The target is a bacterial dinitrogenase iron-molybdenum cofactor biosynthesis domain-containing protein.

Target sequence: MKKRNVQRILASFLFLGLLSCATYASSDEAIKIAVAATGQEHDASISRQAAKAPFFLFFDGSGNLSEAVENAARNEPRNAGPIAASFLADQGATLVIAEDYGNKMKQGLDKNHIKYIEKTGAADKAVLEIIEK

Starting binder: DIIVIIMIIFLIIEALIELKERTLDILNEAINNRKKRKKKKEEEEEDDDYNDYDDYYDDIRSYLIMLYFAIRRTLRKLIKKIKIVLLLA

This is the structural model for those sequences.
Amino acid sequence: MKKRNVQRILASFLFLGLLSCATYASSDEAIKIAVAATGQEHDASISRQAAKAPFFLFFDGSGNLSEAVENAARNEPRNAGPIAASFLADQGATLVIAEDYGNKMKQGLDKNHIKYIEKTGAADKAVLEIIEK
Amino acid sequence: DIIVIIMIIFLIIEALIELKERTLDILNEAINNRKKRKKKKEEEEEDDDYNDYDDYYDDIRSYLIMLYFAIRRTLRKLIKKIKIVLLLA
């Protein structure tokens, strides 16, 4: 077996490893903050329960409201927490802000690698507090 | 060209593995929740005509929704990774 073929194979694995690491790191840097809110406006009040909130507001890393979306889990009779967590993962959220979370929702967020924070007040102010720290 | 094809196949395999893991997590949660609910009903004995069919249907619906979102997320990730590979080619 020729040494040159082995070196080419090893170089290919090293390149694939570096590429995978770069894409993984880039994905981790993409910040999308979801706020469980009572309305669609950027200053809407943060909802008391994350899974039952009427809307999710998505903010970028600069604090600008990118999108306001109806909560897919709002009217579900069961498993609203896990459904909401799956929806937030589907939307690419990396952080969630709400006043309170159910245990099943916390588990769903953990499985999807989404951080969660408890805050009250206006959605845009809560996002700015997190970005500035 | 051959290197690009190999990279795309690897990305597809990675996505399939991730989807399998997520599907198994959802299935296991569904089984555990059925056990907990059946045990709770036996302890309470509140309802002589317990209709388990409505609870069963609602559980299945909720887990199908979670699976749908998992599939959508996995596909989005795969498409983004494929676009990056094609851009570098």
């Amino acid at each position: 077996m020729k040494k040159r073929n082995v070196q080419r194979i090893l170089a290919s694995f090293l390149f694939l490893g570096l590429l995978s690491c770069a894409t993984y790191a880039s994905s981790d840097e993409a910040i999308k903050i979801a706020v469980a809110a009572t309305g669609q406006e950027h200053d809407a009040s943060i909802s008391r329960q994350a899974a039952k909130a009427p809307f999710f507001l998505f903010f970028d890393g600069s604090g600008n409201l990118s999108e306001a979306v109806e909560n897919a889990a709002r009217n579900e009779p069961r498993n609203a927490g896990p459904i909401a967590a799956s929806f937030l993962a589907d939307q690419g959220a990396t952080l969630v802000i709400a006043e309170d979370y159910g245990n099943k929702m916390k588990q769903g967020l953990d499985k999807n690698h989404i951080k969660y924070i408890e805050k009250t007040g206006a959605a845009d102010k809560a996002v700015l507090e997190i970005i500035e720290k | 060209d051959i290197i690009v094809i190999i990279m795309i196949i690897f990305l597809i395999i990675e996505a399939l593995i991730e989807l399998k893991e997520r599907t198994l997590d959802i299935l296991n949660e569904a089984i555990n929740n059925r056990k907990k609910r059946k045990k709770k009903k036996e302890e309470e004995e509140e309802d002589d005509d317990y209709n388990d069919y409505d609870d069963y249907y609602d559980d299945i619906r909720s887990y199908l929704i979670m699976l749908y979102f998992a599939i959508r997320r996995t596909l989005r990730k795969l498409i983004k990774k494929i676009k990056i590979v094609l851009l570098l080619a």

All structures and binding effects described here are computed, not measured.

## Mutant 1

How does the starting binder respond to N33D+R61K+I84T?

The combination is predicted to be harmless, and the working design stays as it is. K61 keeps the salt bridge that R61 makes with target E76, so either positive side chain seems to serve. D33, like N33, only grazes target N79 and K104, while T84 gives up a faint touch on target T23.

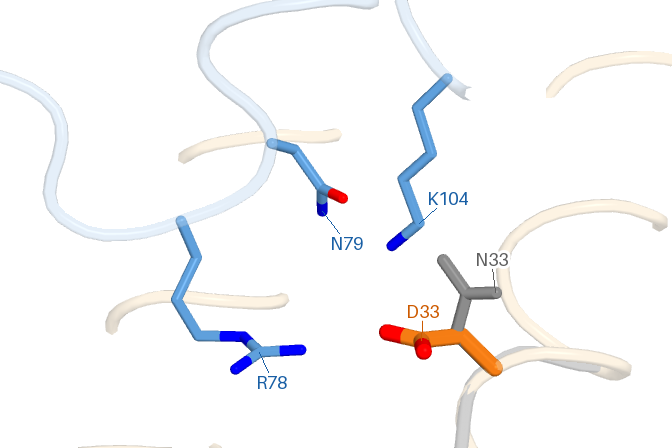
N33D beside target R78, N79 and K104, with the old side chain gray, the new one orange and target residues blue. These views use one predicted model apiece and draw its polar contacts as dashes; the discussion ignores those that don't recur across predictions.

## Mutant 2

What does S62D+F69L+I84L do?

Predicted affinity falls, and the mutant has no reliable placement on the target. In the working design, S62 hydrogen-bonds to target N79, and F69 lies against target A72, S86, F87 and D90, both from the binder's second helix. Leucine may underfill the ring's space, or aspartate may suit the N79 site poorly.

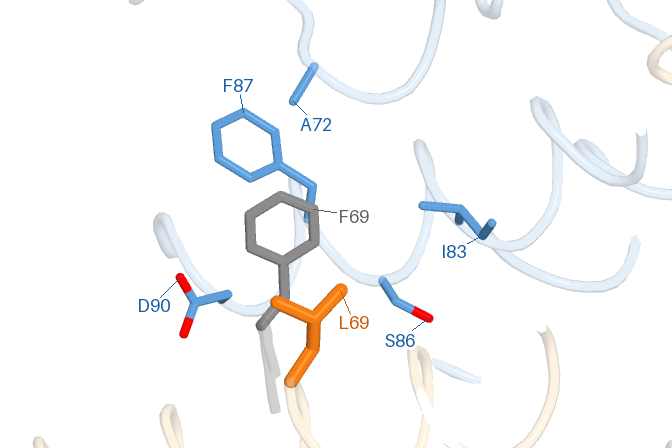
F69L with target A72, I83, S86, F87 and D90.

## Mutant 3

How does F69I+R73H compare?

It scores below the working design, and its binding position is uncertain. Isoleucine lacks the broad face of F69, and histidine shortens a side chain that rests on target A89 and D90. Either change could loosen this end of the interface.

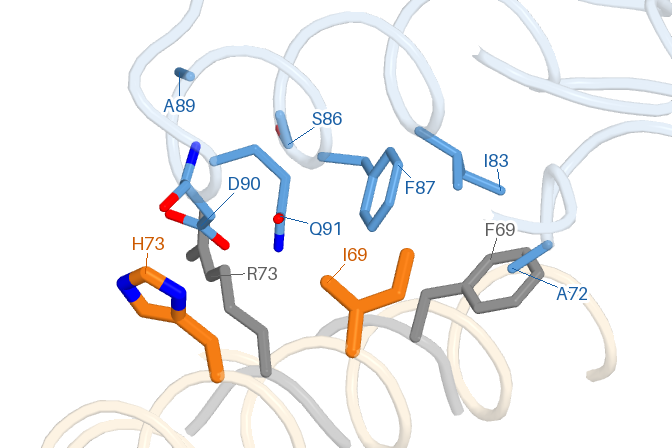
F69I+R73H near target S86, F87, A89 and D90.

## Mutant 4

What follows from M7D+S62N+R73K?

The modelled interaction gets weaker, with no dependable geometry to inspect. D7 puts a charge where methionine meets the oily target residues F15 and L16, and N62 needs more room than serine beside target N79. Their effects cannot be separated from that of the milder R73K.

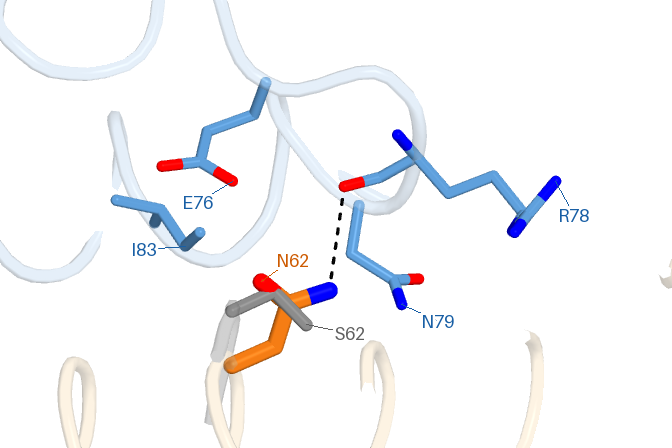
S62N among target E76, R78, N79 and I83.

## Mutant 5

Does N33Q+R76A help or hurt?

The pair is predicted to be harmful, and the complex is poorly defined. Binder R76 makes a salt bridge with target D90 and a hydrogen bond to its backbone, neither of which alanine's side chain can supply. That is the likelier cause, since N33 has only marginal contact.

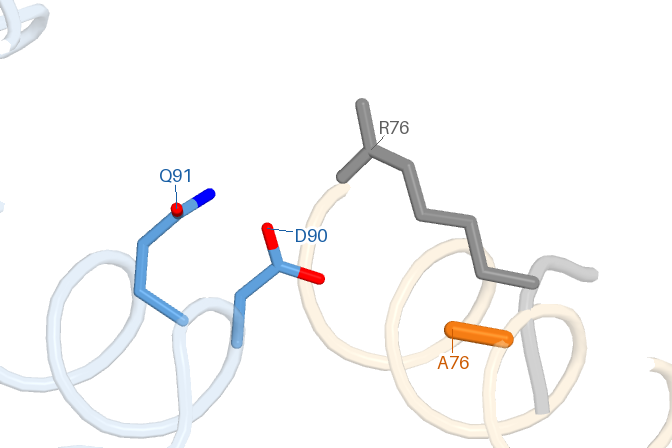
R76A opposite target D90 and Q91.

## Mutant 6

Where does R37N+R72L+R73H land?

It comes out behind in the prediction, without a trustworthy docking position. R37N removes a positive charge near target R78, which should ease repulsion. However, R72L removes a salt bridge to target D90 and R73H alters another D90 contact, which may outweigh any relief.

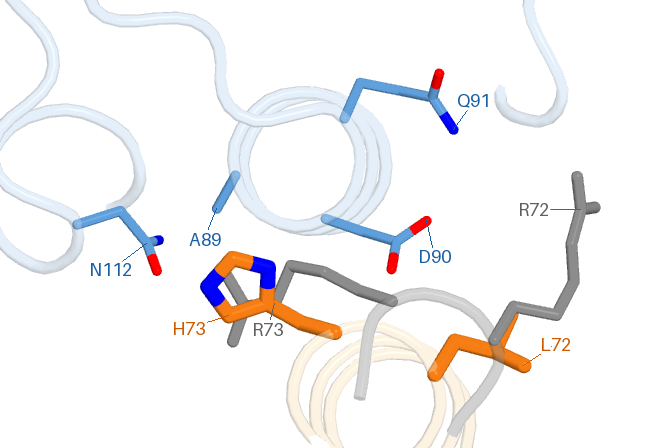
R72L+R73H near target A89, D90 and Q91.

## Mutant 7

What is the effect of D55Q+D58E+R76Q?

Predicted affinity drops, and the binder's placement is unresolved. Glutamine neutralizes both D55, which pairs with target R78, and R76, which pairs with target D90. Losing those attractions is a plausible cause, though D58E also lengthens a side chain lying against R78.

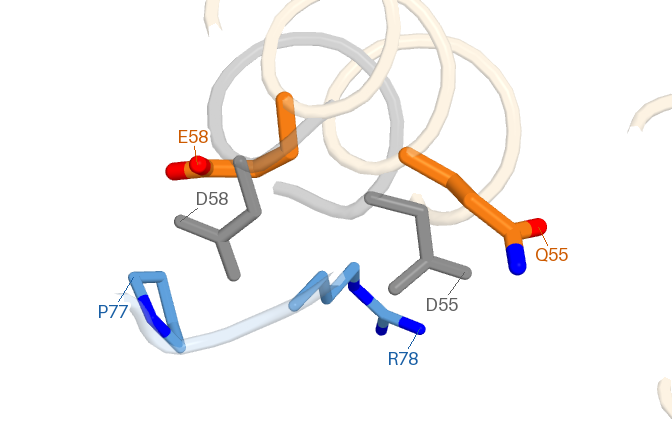
D55Q+D58E beside target P77 and R78.

## Mutant 8

How does R61Q+Y63W+R72M fare?

This mutant scores below the working design and settles into no convincing arrangement. The binder gives up the charges that pair with target E76 and D90, while W63 adds bulk near target N79. Methionine has much of arginine's length, but cannot form its salt bridge.

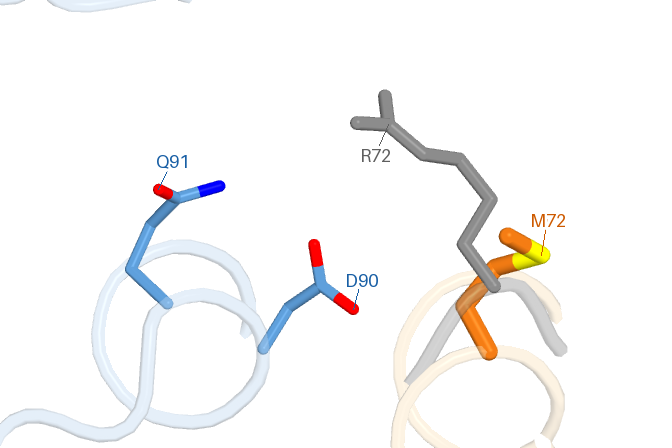
R72M facing target D90 and Q91.

## Mutant 9

What happens with E29M+D58Q+I84T?

Predicted affinity rises sharply, and this becomes the working design. On the first helix, M29 trades a salt bridge with target K111 for contact with target N79 and P82, whose ring suits a nonpolar partner. Q58 lies along target P77 as well as R78. Binder D25 now leans on K111, and binder N33 hydrogen-bonds to N79 and target K104, although R72 and R73 lose some contact with target D90.

A closer fit of the first helix may explain the gain, but no change is isolated. T84 makes no lasting contact.

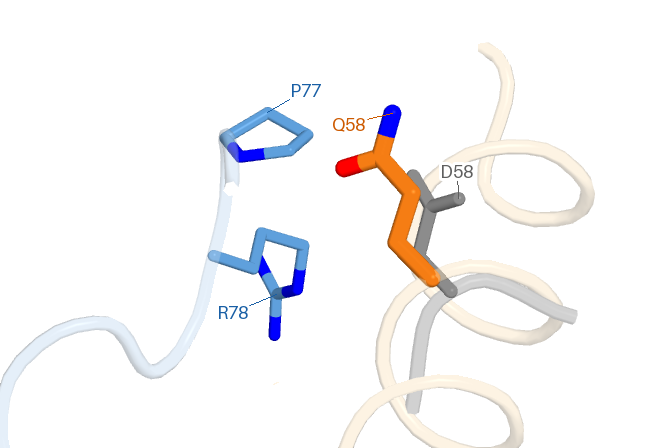
D58Q alongside target P77 and R78.

## Mutant 10

Does I6L+D55N+R61K alter the prediction?

Yes, the modelled interaction weakens. N55 still touches target R78 but loses the salt bridge, and binder N33 loses its hydrogen bond to target N79. Position 6 stays clear of the target and K61 keeps its pairing with target E76, so the missing negative charge at 55 is the leading suspect.

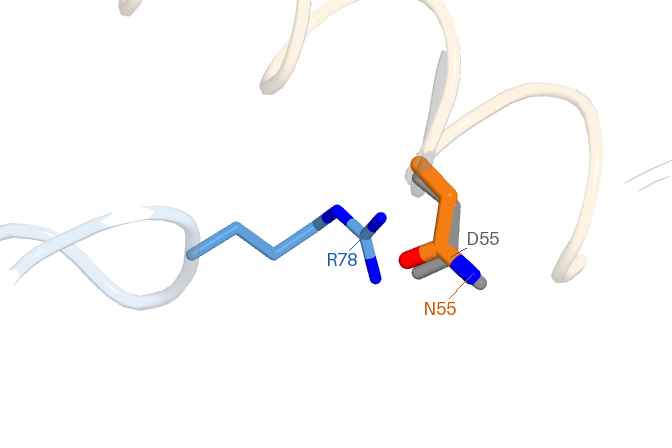
D55N next to target R78.

## Mutant 11

What comes of I3A+F10Y+L88A?

These changes are predicted to be harmless but bring no gain, so they are not kept. None of the replaced residues holds a steady contact in the working design, and Y10 merely brushes target L19. Binder K40 comes near the like-charged target R78, with no evident net cost.

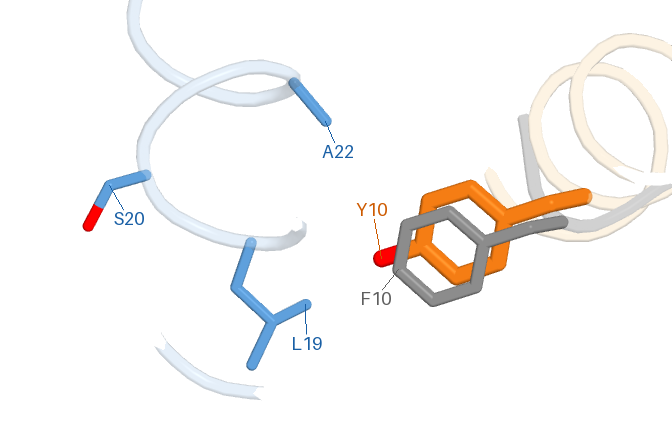
F10Y near target L19, S20 and A22.

## Mutant 12

How does the working design take D25I+M66I+K81L?

The mutant comes out far behind in the prediction, with no reliable bound structure. I25 cannot keep the salt bridge from D25 to target K111. M66 spreads over target P82, I83 and S86, a surface that the shorter, branched isoleucine may fit poorly. K81 has no steady contact to lose.

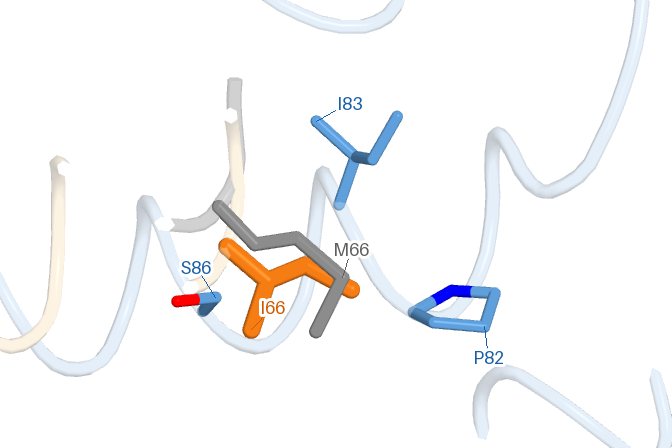
M66I against target P82, I83 and S86.

## Mutant 13

What does F10E+R72I+K81R bring?

Predicted affinity falls steeply, and the binding position becomes uncertain. Of the three original residues, only R72 steadily engages the target, through its salt bridge to D90. That loss is a likely cause, although placing glutamate in the binder's hydrophobic opening stretch could also matter.

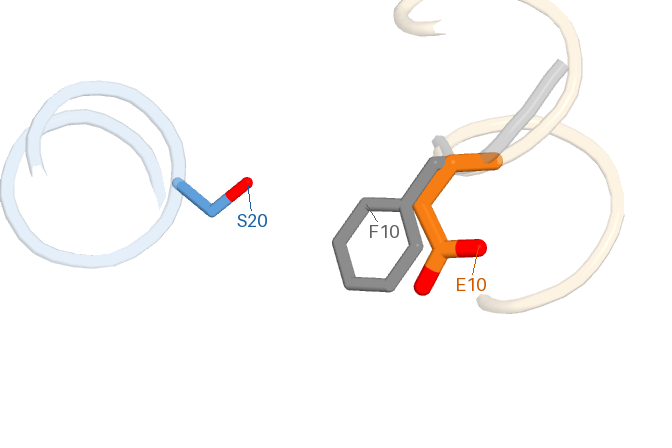
F10E near target S20, with the mutant laid onto the earlier design's pose.

## Mutant 14

Which way does N33D+R73A move the prediction?

The pair is predicted to be helpful and is carried forward. D33 keeps the hydrogen bond to target N79 and turns the one to target K104 into a salt bridge. A73 loses a hydrogen bond to the backbone of target A89 but still rests on A89 and D90. The binder shifts, bringing S62, I65 and M66 against target R78, E76 and N79 respectively, while a few other contacts with R78 and N79 lapse.

Mutant 1 also carries N33D, with no gain. The aspartate may pay off only once position 33 sits close to K104, though R73A could contribute too.

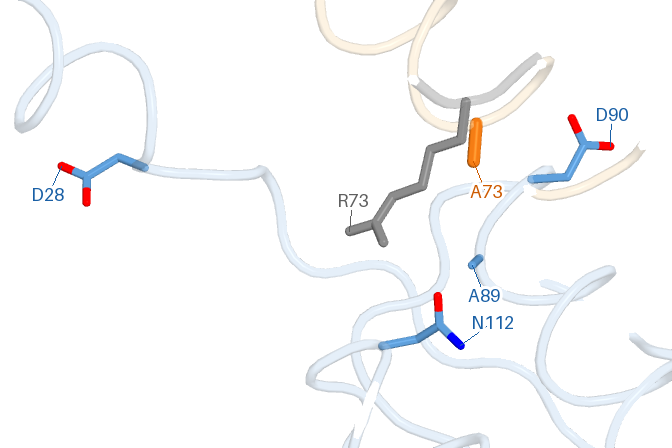
R73A near target A89, D90 and N112.

## Mutant 15

What is the result of F69M+K77N?

The modelled interaction gets much weaker. M69 still meets target S86, F87 and D90 but no longer reaches target A72. The binder moves and I65 leaves target E76, while a new hydrogen bond from binder R22 to target N112 fails to compensate. Position 77 has no steady contact either way, which points to the lost aromatic ring, in line with mutants 2 and 3.

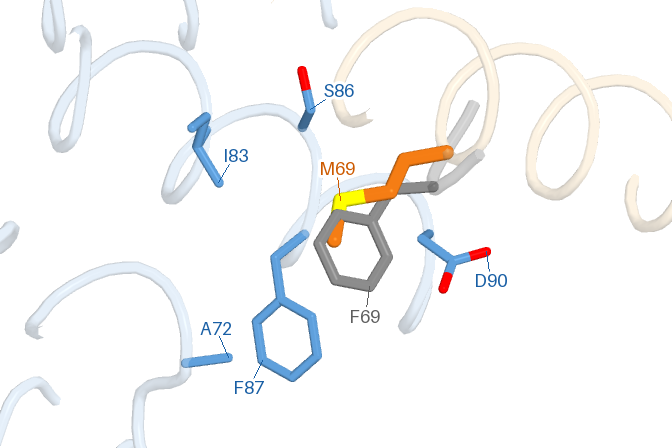
F69M with target A72, S86, F87 and D90.

## Mutant 16

How does F10A+R61Y+R72F perform?

It scores far below the working design and cannot be placed with confidence. Aromatic rings replace the arginines paired with target E76 and D90, probably a poor exchange opposite acidic side chains. F10A removes no steady target contact.

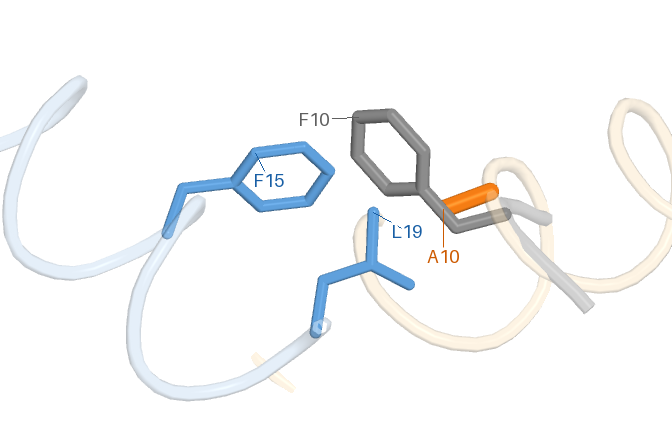
F10A near target F15 and L19.

## Mutant 17

What happens under D59Q+S62W+M66G?

The set is predicted to be very harmful, leaving the complex ill defined. Q59 gives up a salt bridge to target R78, and W62 puts a large ring where serine fits against target R78 and N79. G66 removes the side chain covering target N79, P82 and I83 and may destabilize the helix. Any of these could account for the loss.

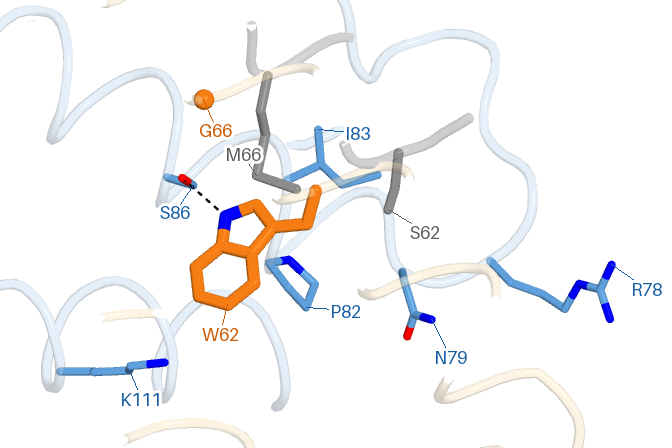
S62W+M66G opposite target R78, N79, P82 and I83.

## Mutant 18

Where does I6M+K77H+K81Y stand?

It comes out behind in the prediction. The original residues make no steady contacts, whereas M6 reaches target F13, Y81 skims target T23, and binder R22 gains a hydrogen bond to target N112. The contacts do not explain the decline.

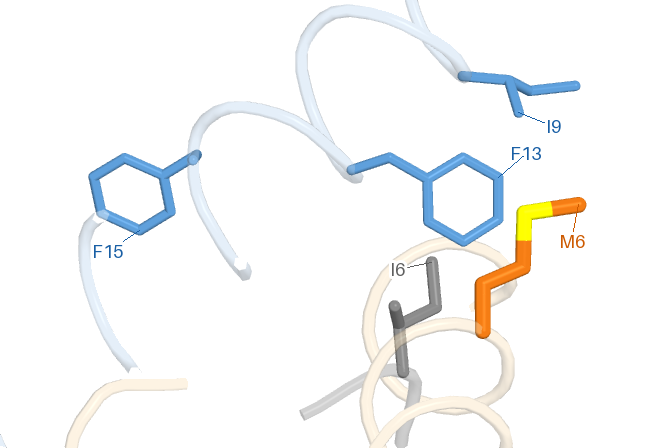
I6M near target I9, F13 and F15.

## Mutant 19

What does M7I+D54Y+R61K do?

Predicted affinity rises, and these changes are kept. I7 exchanges methionine's contact with target L19 for light touches on target L18 and A22, Y54 just reaches target P77, and K61 preserves the salt bridge to target E76. Such small differences leave the reason for the gain unclear.

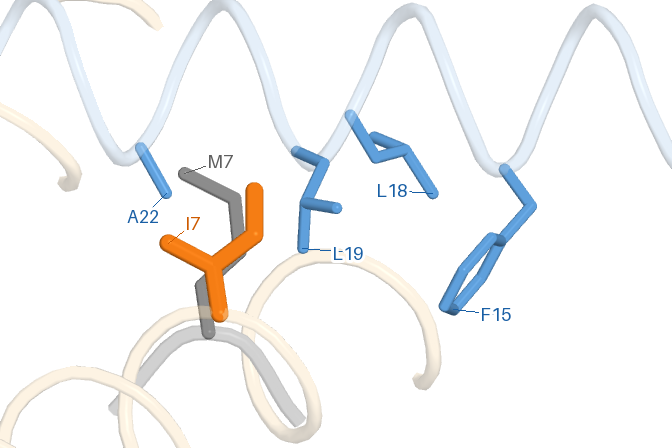
M7I among target F15, L18, L19 and A22.

## What the target wants

Mutant 19 is the best design overall, scoring far above the start with a confidently predicted interface. It carries M7I+E29M+N33D+D54Y+D58Q+R61K+R73A+I84T.

Final binder: DIIVIIIIIFLIIEALIELKERTLDILNMAINDRKKRKKKKEEEEEDDDYNDYYDYYQDIKSYLIMLYFAIRATLRKLIKKIKTVLLLA

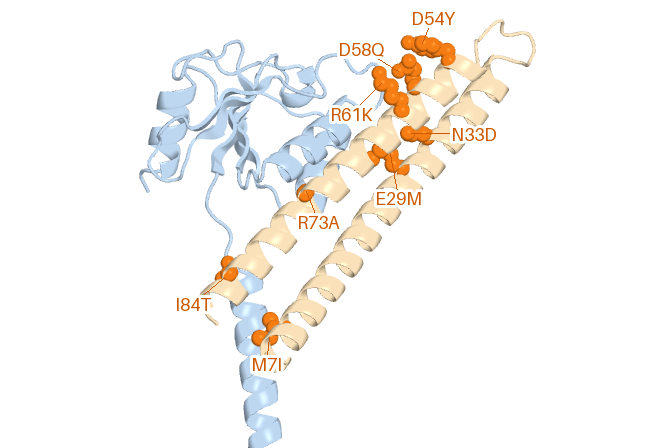
The final complex, with the target pale blue, the binder pale orange and side chains that differ from the start as orange spheres.

The predictions favor a largely nonpolar core on the binder's second helix: an aromatic F69 against target A72, S86, F87 and D90, a flexible M66 over target P82 and I83, and I65 alongside. A small, polar S62 suits target N79. Methionine at 29 on P82, glutamine at 58 along target P77 and R78, and alanine at 73 on target A89 all belong to improved designs, though none is tested alone.

Around that core, the predictions favor complementary charges. Binder D55 and D59 face target R78, while D25 and D33 pair with target K111 and K104. Lysine or arginine at 61 meets target E76, R72 pairs with target D90, and R76 hydrogen-bonds to the target backbone at A89 and D90.

The changes to avoid, judging from mutants that each alter several positions, are neutralizing these charges, replacing the ring at 69, enlarging 62 and shortening 66. Extra contacts at the edges do not reliably raise predicted affinity.